Designing a minibinder against a Nitrosomonas receiver domain

A tyrosine on one helix of the target offers a binder both an aromatic ring and a hydroxyl group, amid methionine, valine and leucine neighbours. The target is a response regulator receiver domain-containing protein from Nitrosomonas, and the binder has 65 residues. All structures and binding outcomes here come from computational prediction, not measurement.

Target sequence: MTARIAHVDDDSDIREAVEQILRKNGYEVQSYVSMQDFIDSLQNDANRPDLAILDVMVESMDAGLTAYAQIHKRYPQIQTIFLTSLGDMIRPYFEDGSHEWVCIMEKPVEPVSLLATINDRLKRREK

Starting binder: LREFAEELAEVVEESLEDEVDEAIEKFKKAGYDYAEKHRASRRERRMADELTELMFILWLAKQSN

Predicted complex (target, then binder):
């Protein structure tokens, strides 16, 4: 069974690069330009991913907070990786262990690290 | 900006029992107040906004049950 991954980033070069990496490694991937497009797609169950990779600053802060709350409330089963440029700054607050719902990765994301993290998060879902 | 992260960490702790809508408003206010108080440049505002989003994500993770 092939795991399905959603990826949200407003930069087309990044979307293409991530799609290539994931497809080369046996994942199905669907990319979105915005959180709203991603959330809208979930109305069709066929689009629901096993894991989402979300760039934190795709939309305004206000829209971002609302979108994250919607995903957490309505789709808690979707494993989520958030990508950020502020990894060093926030590491102490997230360092105490993995959370069941979320994982934070610092950009630029190395392909090997991304693939390893995806595999680990998908294993959590199988429990 | 590290001082702002510490302020947001306090917001997380103060908001643990709040409803999600109340928490969102507290995080929004913290971000807006920081940008105004420091007359943040566009870049500084983007970083503060990103930090606010990250700390709200932490708050959400603490709401998991």
């Amino acid at each position: 069974m092939t795991a399905r991954i959603a990826h949200v980033d407003d930069d087309s070069d990044i979307r293409e690069a991530v799609e290539q990496i994931l497809r080369k490694n046996g994942y199905e991937v669907q990319s979105y330009v915005s959180m709203q497009d991603f959330i809208d797609s979930l109305q069709n169950d066929a689009n629901r991913p096993d894991l989402a990779i979300l760039d934190v600053m795709v939309e305004s802060m206000d829209a971002g907070l609302t979108a994250y709350a919607q995903i957490h409330k309505r789709y808690p089963q979707i494993q989520t990786i958030f990508l950020t440029s502020l990894g060093d700054m926030i590491r102490p607050y997230f360092e105490d262990g993995s959370h069941e719902w979320v994982c934070i990765m610092e950009k630029p994301v190395e392909p090997v690290s991304l693939l390893a993290t995806i595999n680990d998060r998908l294993k959590r879902r199988e429990k | 900006l590290r001082e702002f992260a510490e302020e947001l960490a306090e917001v997380v702790e103060e908001s643990l029992e709040d409803e999600v809508d109340e928490a969102i408003e507290k995080f929004k206010k913290a971000g807006y107040d920081y940008a105004e108080k420091h007359r943040a440049s566009r870049r500084e505002r983007r970083m503060a906004d990103e930090l606010t989003e990250l700390m709200f994500i932490l708050w959400l993770a603490k709401q998991s049950n």

Each round mutates the working design, meaning the best binder so far, and is compared with it.

Q: Binder Glu6 and Phe27 graze target Tyr93 and Leu65 respectively, while binder Leu58 rests on target Phe94. Is the p.Glu6Lys/p.Phe27Tyr/p.Leu58Tyr variant predicted to be a stronger binder or a weaker one?

A: A far weaker one. It cannot be placed reliably on the target, so contacts cannot identify the culprit.

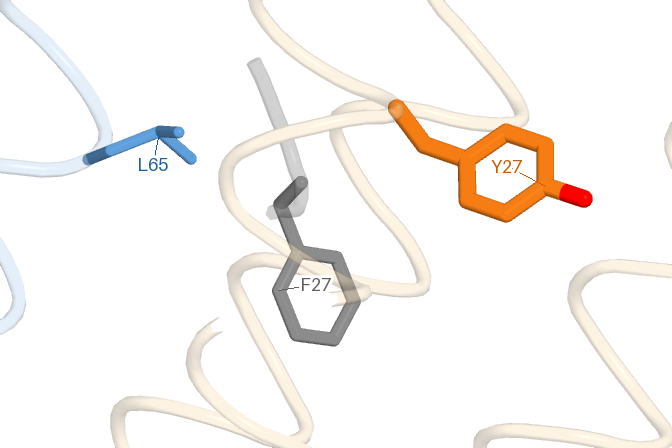
Binder p.Phe27Tyr is overlaid on the earlier pose beside target Leu65, with the old side chain gray, the new orange and the target blue. These views use one predicted model apiece and draw its polar contacts as dashes; the description keeps to bonds found in a majority of the models.

Q: Binder Glu53, on helix 3, lies against target Val56, Met61, Leu65 and Tyr68, hydrogen-bonding to that tyrosine. What is the expected binding outcome of p.Glu53Leu?

A: Probably improved binding, and this becomes the working design. Leucine loses the hydrogen bond but keeps those neighbours and adds target Gly64. This greasy pocket likely suits a hydrocarbon better than a carboxylate, which must shed water to enter.

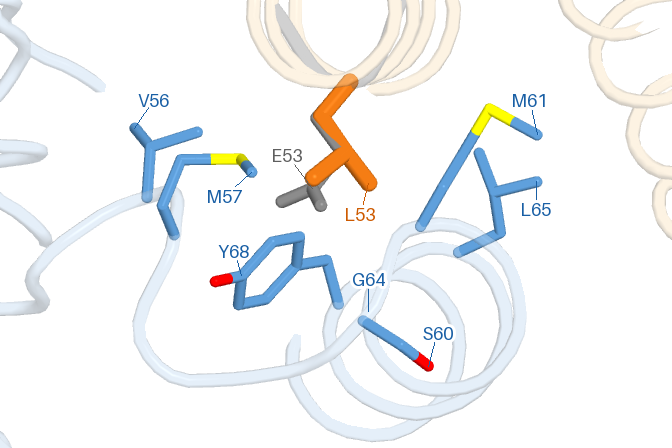
Binder p.Glu53Leu sits among target Val56, Met61, Gly64, Leu65 and Tyr68.

Q: Binder Met55 leans on target Tyr93. After p.Met55Phe, does the modelled binder bind more or less avidly?

A: Apparently neither, so the working design stands. The ring reaches target Ile90 as well as Tyr93, but packing lost elsewhere may offset that.

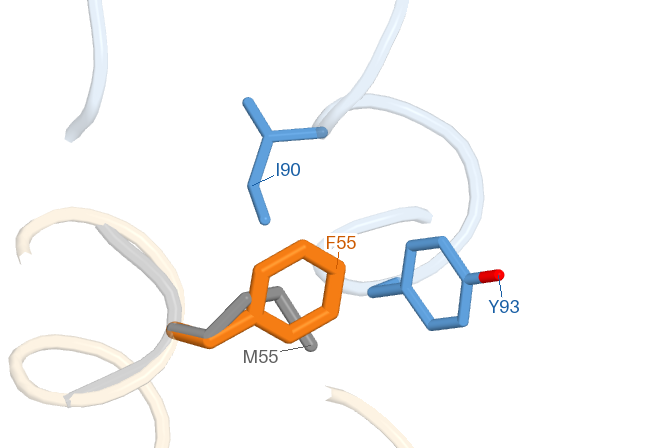
Binder p.Met55Phe appears with target Ile90 and Tyr93.

Q: Binder Ser64, at the end of helix 3, brushes target His72 and Trp101. Is the p.Ser64Asp variant predicted to hold on as well as before?

A: Yes, about as well, and it is not kept. Aspartate hydrogen-bonds to target His72, perhaps merely replacing bonds to water.

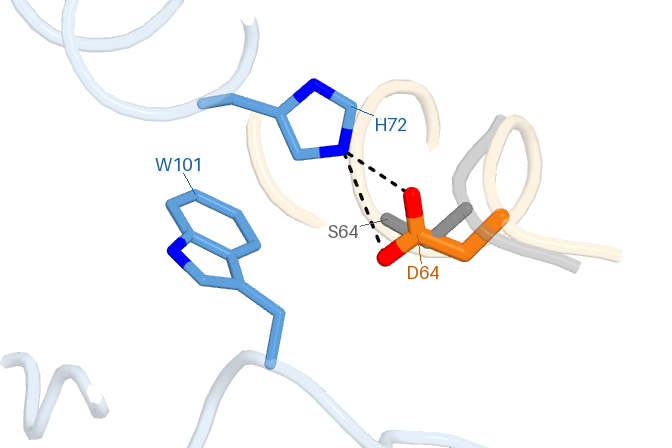
Binder p.Ser64Asp is shown with target His72 and Trp101.

Q: Binder Ala23, on helix 2, has no lasting target contact, and binder Asp49 touches target Met61. How is computed binding affected by p.Ala23Val/p.Asp49Phe?

A: It isn't, really, and neither mutation stays. Valine remains uninvolved, while phenylalanine adds target Met57. Binder Glu50 loses a hydrogen bond to target Ser85 and nears the like-charged target Asp55, possibly cancelling any gain.

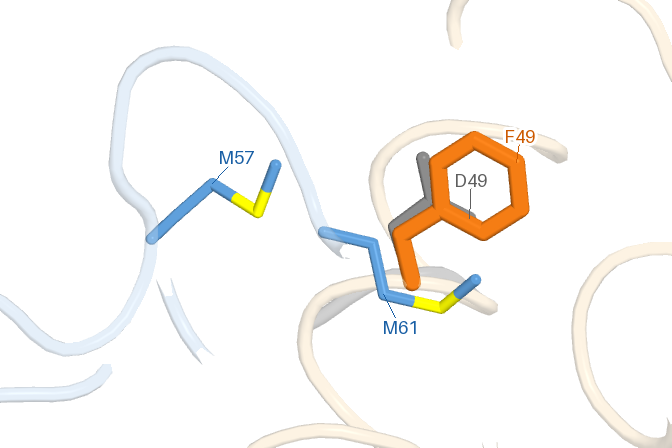
Binder p.Asp49Phe appears beside target Met57 and Met61.

Q: Binder Tyr32 touches target Met61 and hydrogen-bonds to target Asp62. Binder Leu53 fills its pocket, and binder Ile57 meets target Tyr68 and Phe82. Is p.Tyr32Arg/p.Leu53Trp/p.Ile57Val expected to make the binder stick better?

A: No, predicted binding is worse. Arginine loses the tyrosine's contacts, although tryptophan adds target Met35 and Phe82, and valine adds target Phe94 and Val102. Lost anchoring or crowding could outweigh those additions.

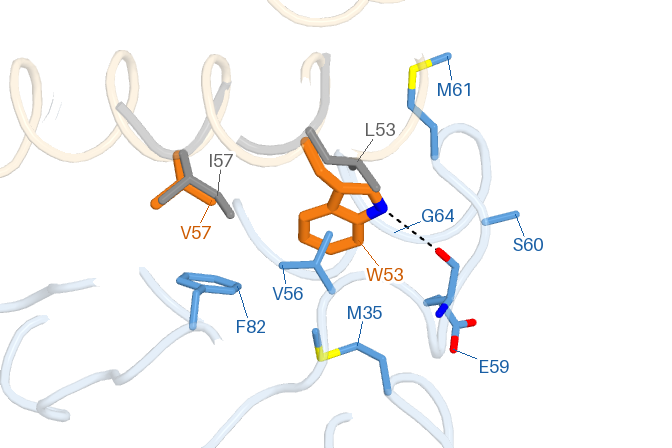
Binder p.Leu53Trp/p.Ile57Val is drawn with target Met35, Val56, Met61 and Phe82.

Q: Binder Asp49 touches target Met61, binder Leu53 occupies the pocket, and binder Ala61 meets target His99. Is the p.Asp49Phe/p.Leu53Ala/p.Ala61Ile variant modelled as stronger or weaker?

A: Weaker. Phenylalanine adds target Met57 and isoleucine adds target Phe94 and Val102, but alanine scarcely reaches target Val56 and Leu65. The emptied pocket is a plausible cause.

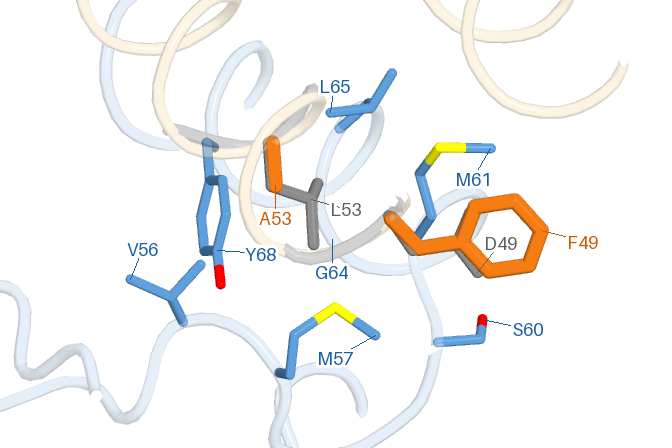
Binder p.Asp49Phe/p.Leu53Ala appears with target Val56, Met57, Met61, Leu65 and Tyr68.

Q: Binder Glu50 lies against target Met57 and Leu86 and hydrogen-bonds to target Thr84 and Ser85. Binder Phe56 covers target Leu65 and Ala69, and binder Leu58 meets target Phe94. What is the expected outcome of p.Glu50Trp/p.Phe56Val/p.Leu58Trp?

A: Probably greatly diminished binding. No dependable bound arrangement emerges, so crowding by two tryptophans is only a guess.

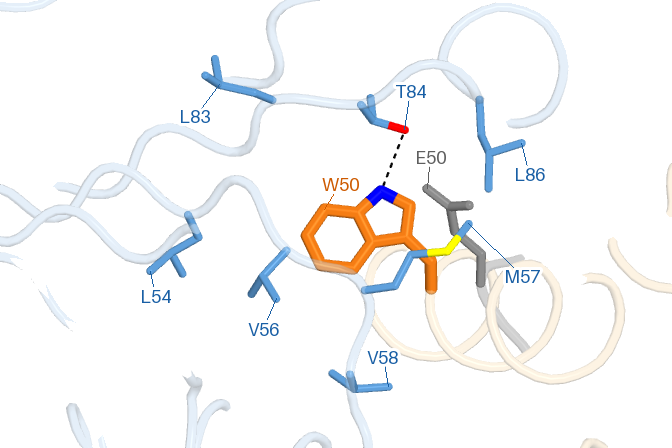
Binder p.Glu50Trp is shown with target Val56, Met57, Thr84 and Leu86.

Q: Binder Leu1 and Thr52 touch target Met89 and Met61 respectively, while binder Glu50 bonds to target Thr84 and Ser85. After p.Leu1Ile/p.Glu50Asp/p.Thr52Ser, is binding predicted to be more or less avid?

A: Far less avid, it seems. Isoleucine keeps target Met89, but serine only skims the surface, and aspartate touches target Val56 without the hydrogen bonds. Being one carbon shorter, it may be unable to reach them.

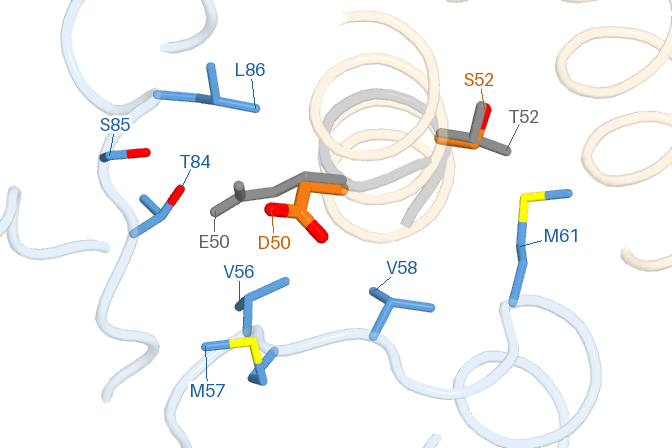
Binder p.Glu50Asp/p.Thr52Ser appears with target Val56, Met61, Thr84 and Ser85.

Q: Binder Leu1, in the opening loop, rests on target Met89, and binder Asp49 on target Met61. Does the modelled p.Leu1Met/p.Asp49Glu variant hold on as well as before?

A: Yes, and even better, so both mutations join the working design. Each keeps the same partner, leaving the gain unexplained by contacts.

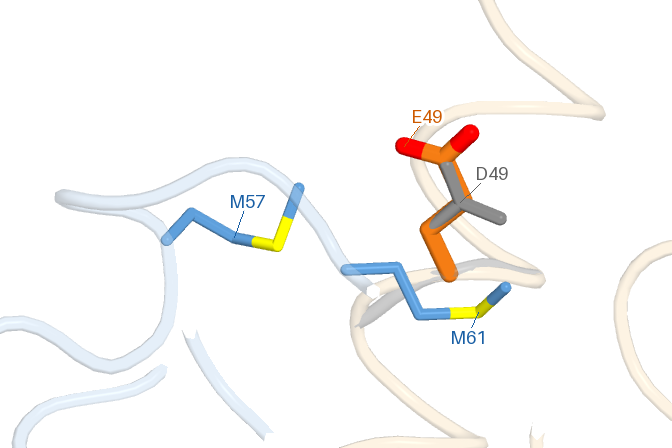
Binder p.Asp49Glu lies beside target Met57 and Met61.

Q: Binder Lys28, on helix 2, lies along target Asp62 and Leu65. How is predicted binding affected by p.Lys28Arg?

A: Hardly at all, and lysine stays. Arginine forms a salt bridge with target Asp62 but leaves target Leu65, perhaps an even trade.

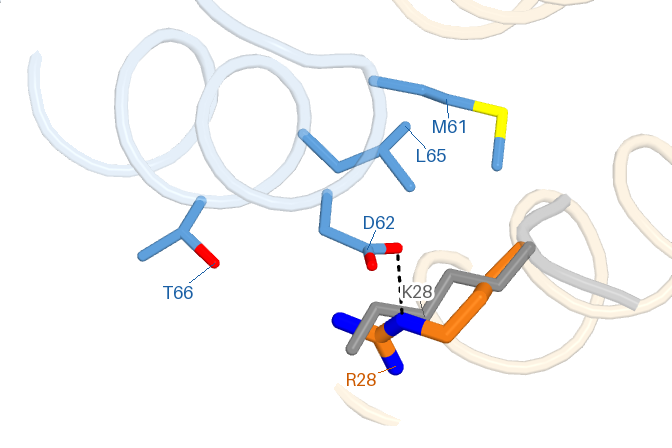
Binder p.Lys28Arg is drawn with target Met61, Asp62, Leu65 and Thr66.

Q: Binder Met1 touches target Met89, and binder Phe56 spans target Leu65 and Ala69. Is p.Met1Leu/p.Phe56Leu expected to make the binder stick better?

A: No, computed binding is much worse. Binder Leu1 retains its partner, but binder Leu56 loses target Ala69. The ring's breadth probably matters, though reverting position 1 may contribute.

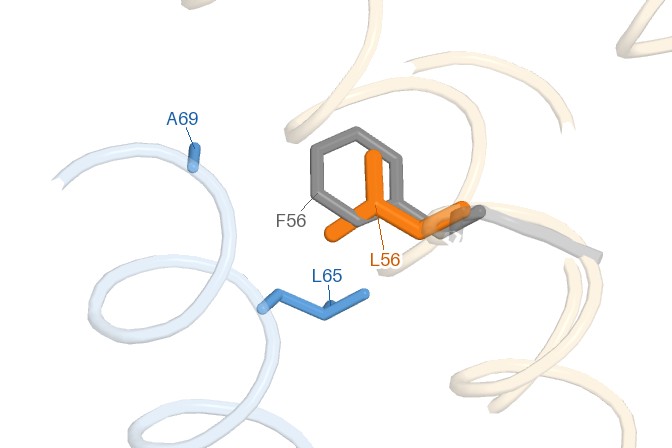
Binder p.Phe56Leu appears with target Leu65 and Ala69.

Q: Binder Gly31, on helix 2, grazes target Met61. Binder Ala40, in a loop, has no regular partner, and binder Met55 meets target Tyr93. Is the p.Gly31Ala/p.Ala40Leu/p.Met55Phe variant predicted to be stronger or weaker?

A: Stronger, and all three enter the working design. Alanine settles against target Met61, leucine stays uninvolved, and phenylalanine adds target Ile90. Since p.Met55Phe alone was neutral earlier, helix-favoring alanine or the combination may be responsible.

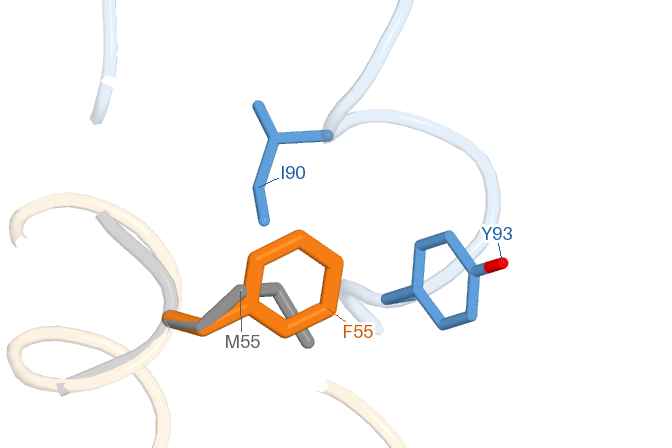
Binder p.Met55Phe is shown beside target Ile90 and Tyr93.

Q: Binder Glu50 bonds to target Thr84 and the Ser85 backbone. Binder Leu60 nestles among target Tyr68, Ala69, His72 and Trp101, its backbone bonding to that histidine. What is the expected outcome of p.Glu50Tyr/p.Leu60Met?

A: Probably greatly diminished binding. Tyrosine keeps both hydrogen bonds, while methionine loses target His72. That loss, or the tyrosine's bulk and lack of charge, could be the cause.

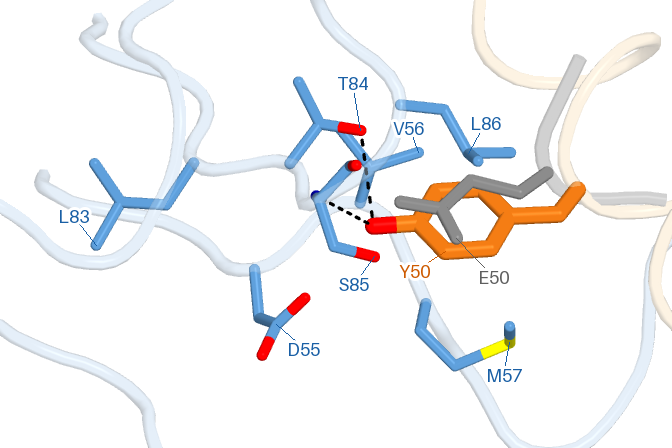
Binder p.Glu50Tyr sits among target Val56, Met57, Thr84, Ser85 and Leu86.

Q: Binder Ile57 presses against target Tyr68, Phe82 and Val102. After p.Ile57Val, does the modelled binder bind more or less avidly?

A: Less avidly, it seems. Valine keeps the same partners but, with one carbon fewer, likely fills the space less snugly.

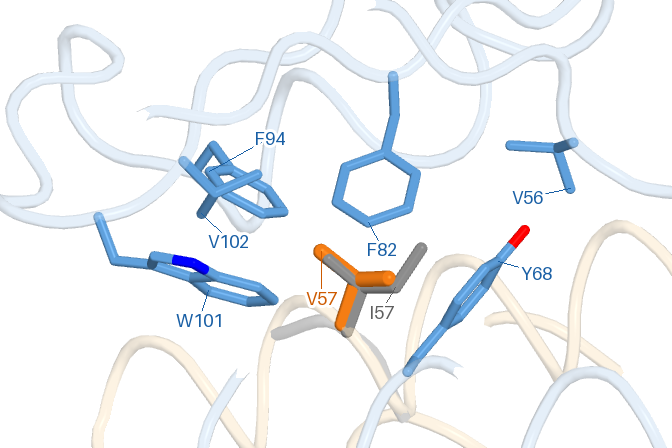
Binder p.Ile57Val appears with target Tyr68, Phe82 and Val102.

Q: Binder Glu50 touches target Met57 and Leu86 while bonding to target Thr84 and Ser85. Is the p.Glu50Arg variant predicted to hold on as well as before?

A: No, far less well. Arginine retains only target Met57. Long, positive and a hydrogen-bond donor, it presumably cannot stand in for an acceptor here.

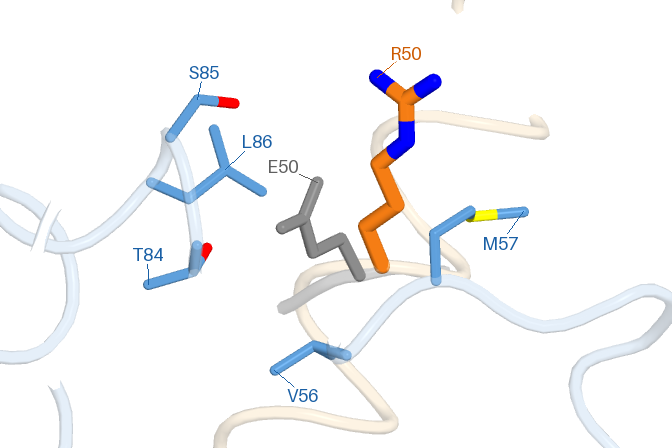
Binder p.Glu50Arg is drawn with target Met57, Thr84, Ser85 and Leu86.

Q: Binder Phe56 covers target Leu65 and Ala69, and binder Ile57 meets target Tyr68, Phe82 and Val102. How is computed binding affected by p.Phe56Tyr/p.Ile57Ser?

A: Very negatively. Tyrosine bonds to the target Leu65 backbone and trades target Ala69 for Tyr68, while serine keeps only target Phe82. Polar groups probably compensate poorly for lost hydrophobic packing.

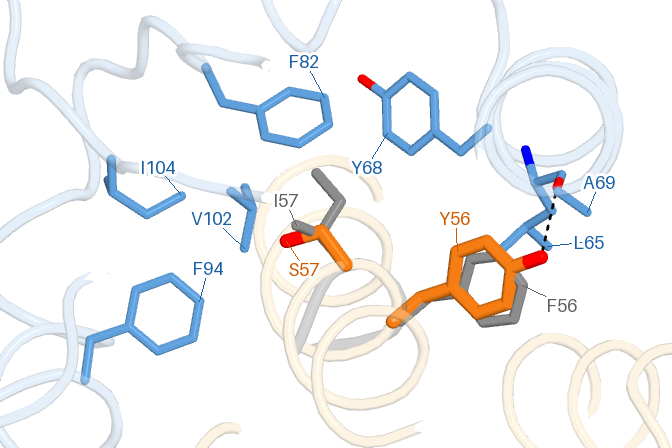
Binder p.Phe56Tyr/p.Ile57Ser appears with target Leu65, Tyr68, Ala69, Phe82 and Val102.

The best design overall carries p.Leu1Met/p.Gly31Ala/p.Ala40Leu/p.Asp49Glu/p.Glu53Leu/p.Met55Phe. It is predicted to bind far better than the start, with a confidently modelled interface.

Final binder: MREFAEELAEVVEESLEDEVDEAIEKFKKAAYDYAEKHRLSRRERRMAEELTLLFFILWLAKQSN

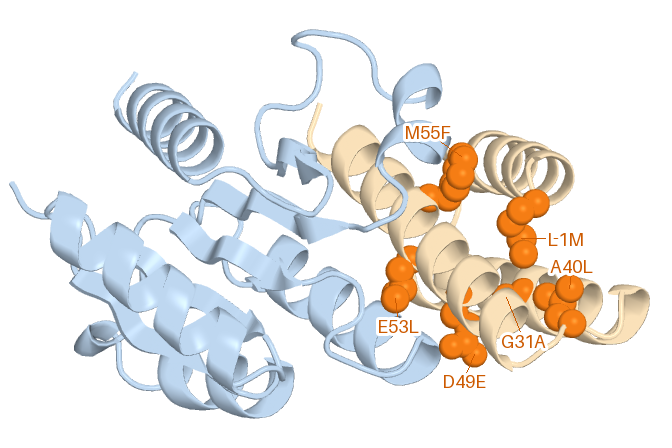
The final complex shows the target in pale blue and the binder in pale orange, with changed side chains as orange spheres.

The predictions favor a binder whose third helix lays a hydrophobic face around target Tyr68. Binder Leu53 and Ile57 have support from single mutations, while Phe56 and Leu60 are supported only by combined ones. Beside them, binder Glu50 provides a polar anchor to target Thr84 and Ser85, and every variant replacing it fares far worse. Binder Met1, Ala31, Glu49 and Phe55 complete the surface, though none earns individual credit.

Extra polar bonds at binder positions 28 and 64 bring no predicted gain. The predictions argue against replacing glutamate at binder position 50, placing an acid at 53 or shortening 57, and, less certainly, against a much smaller or larger residue at 53 or losing the phenylalanine at 56.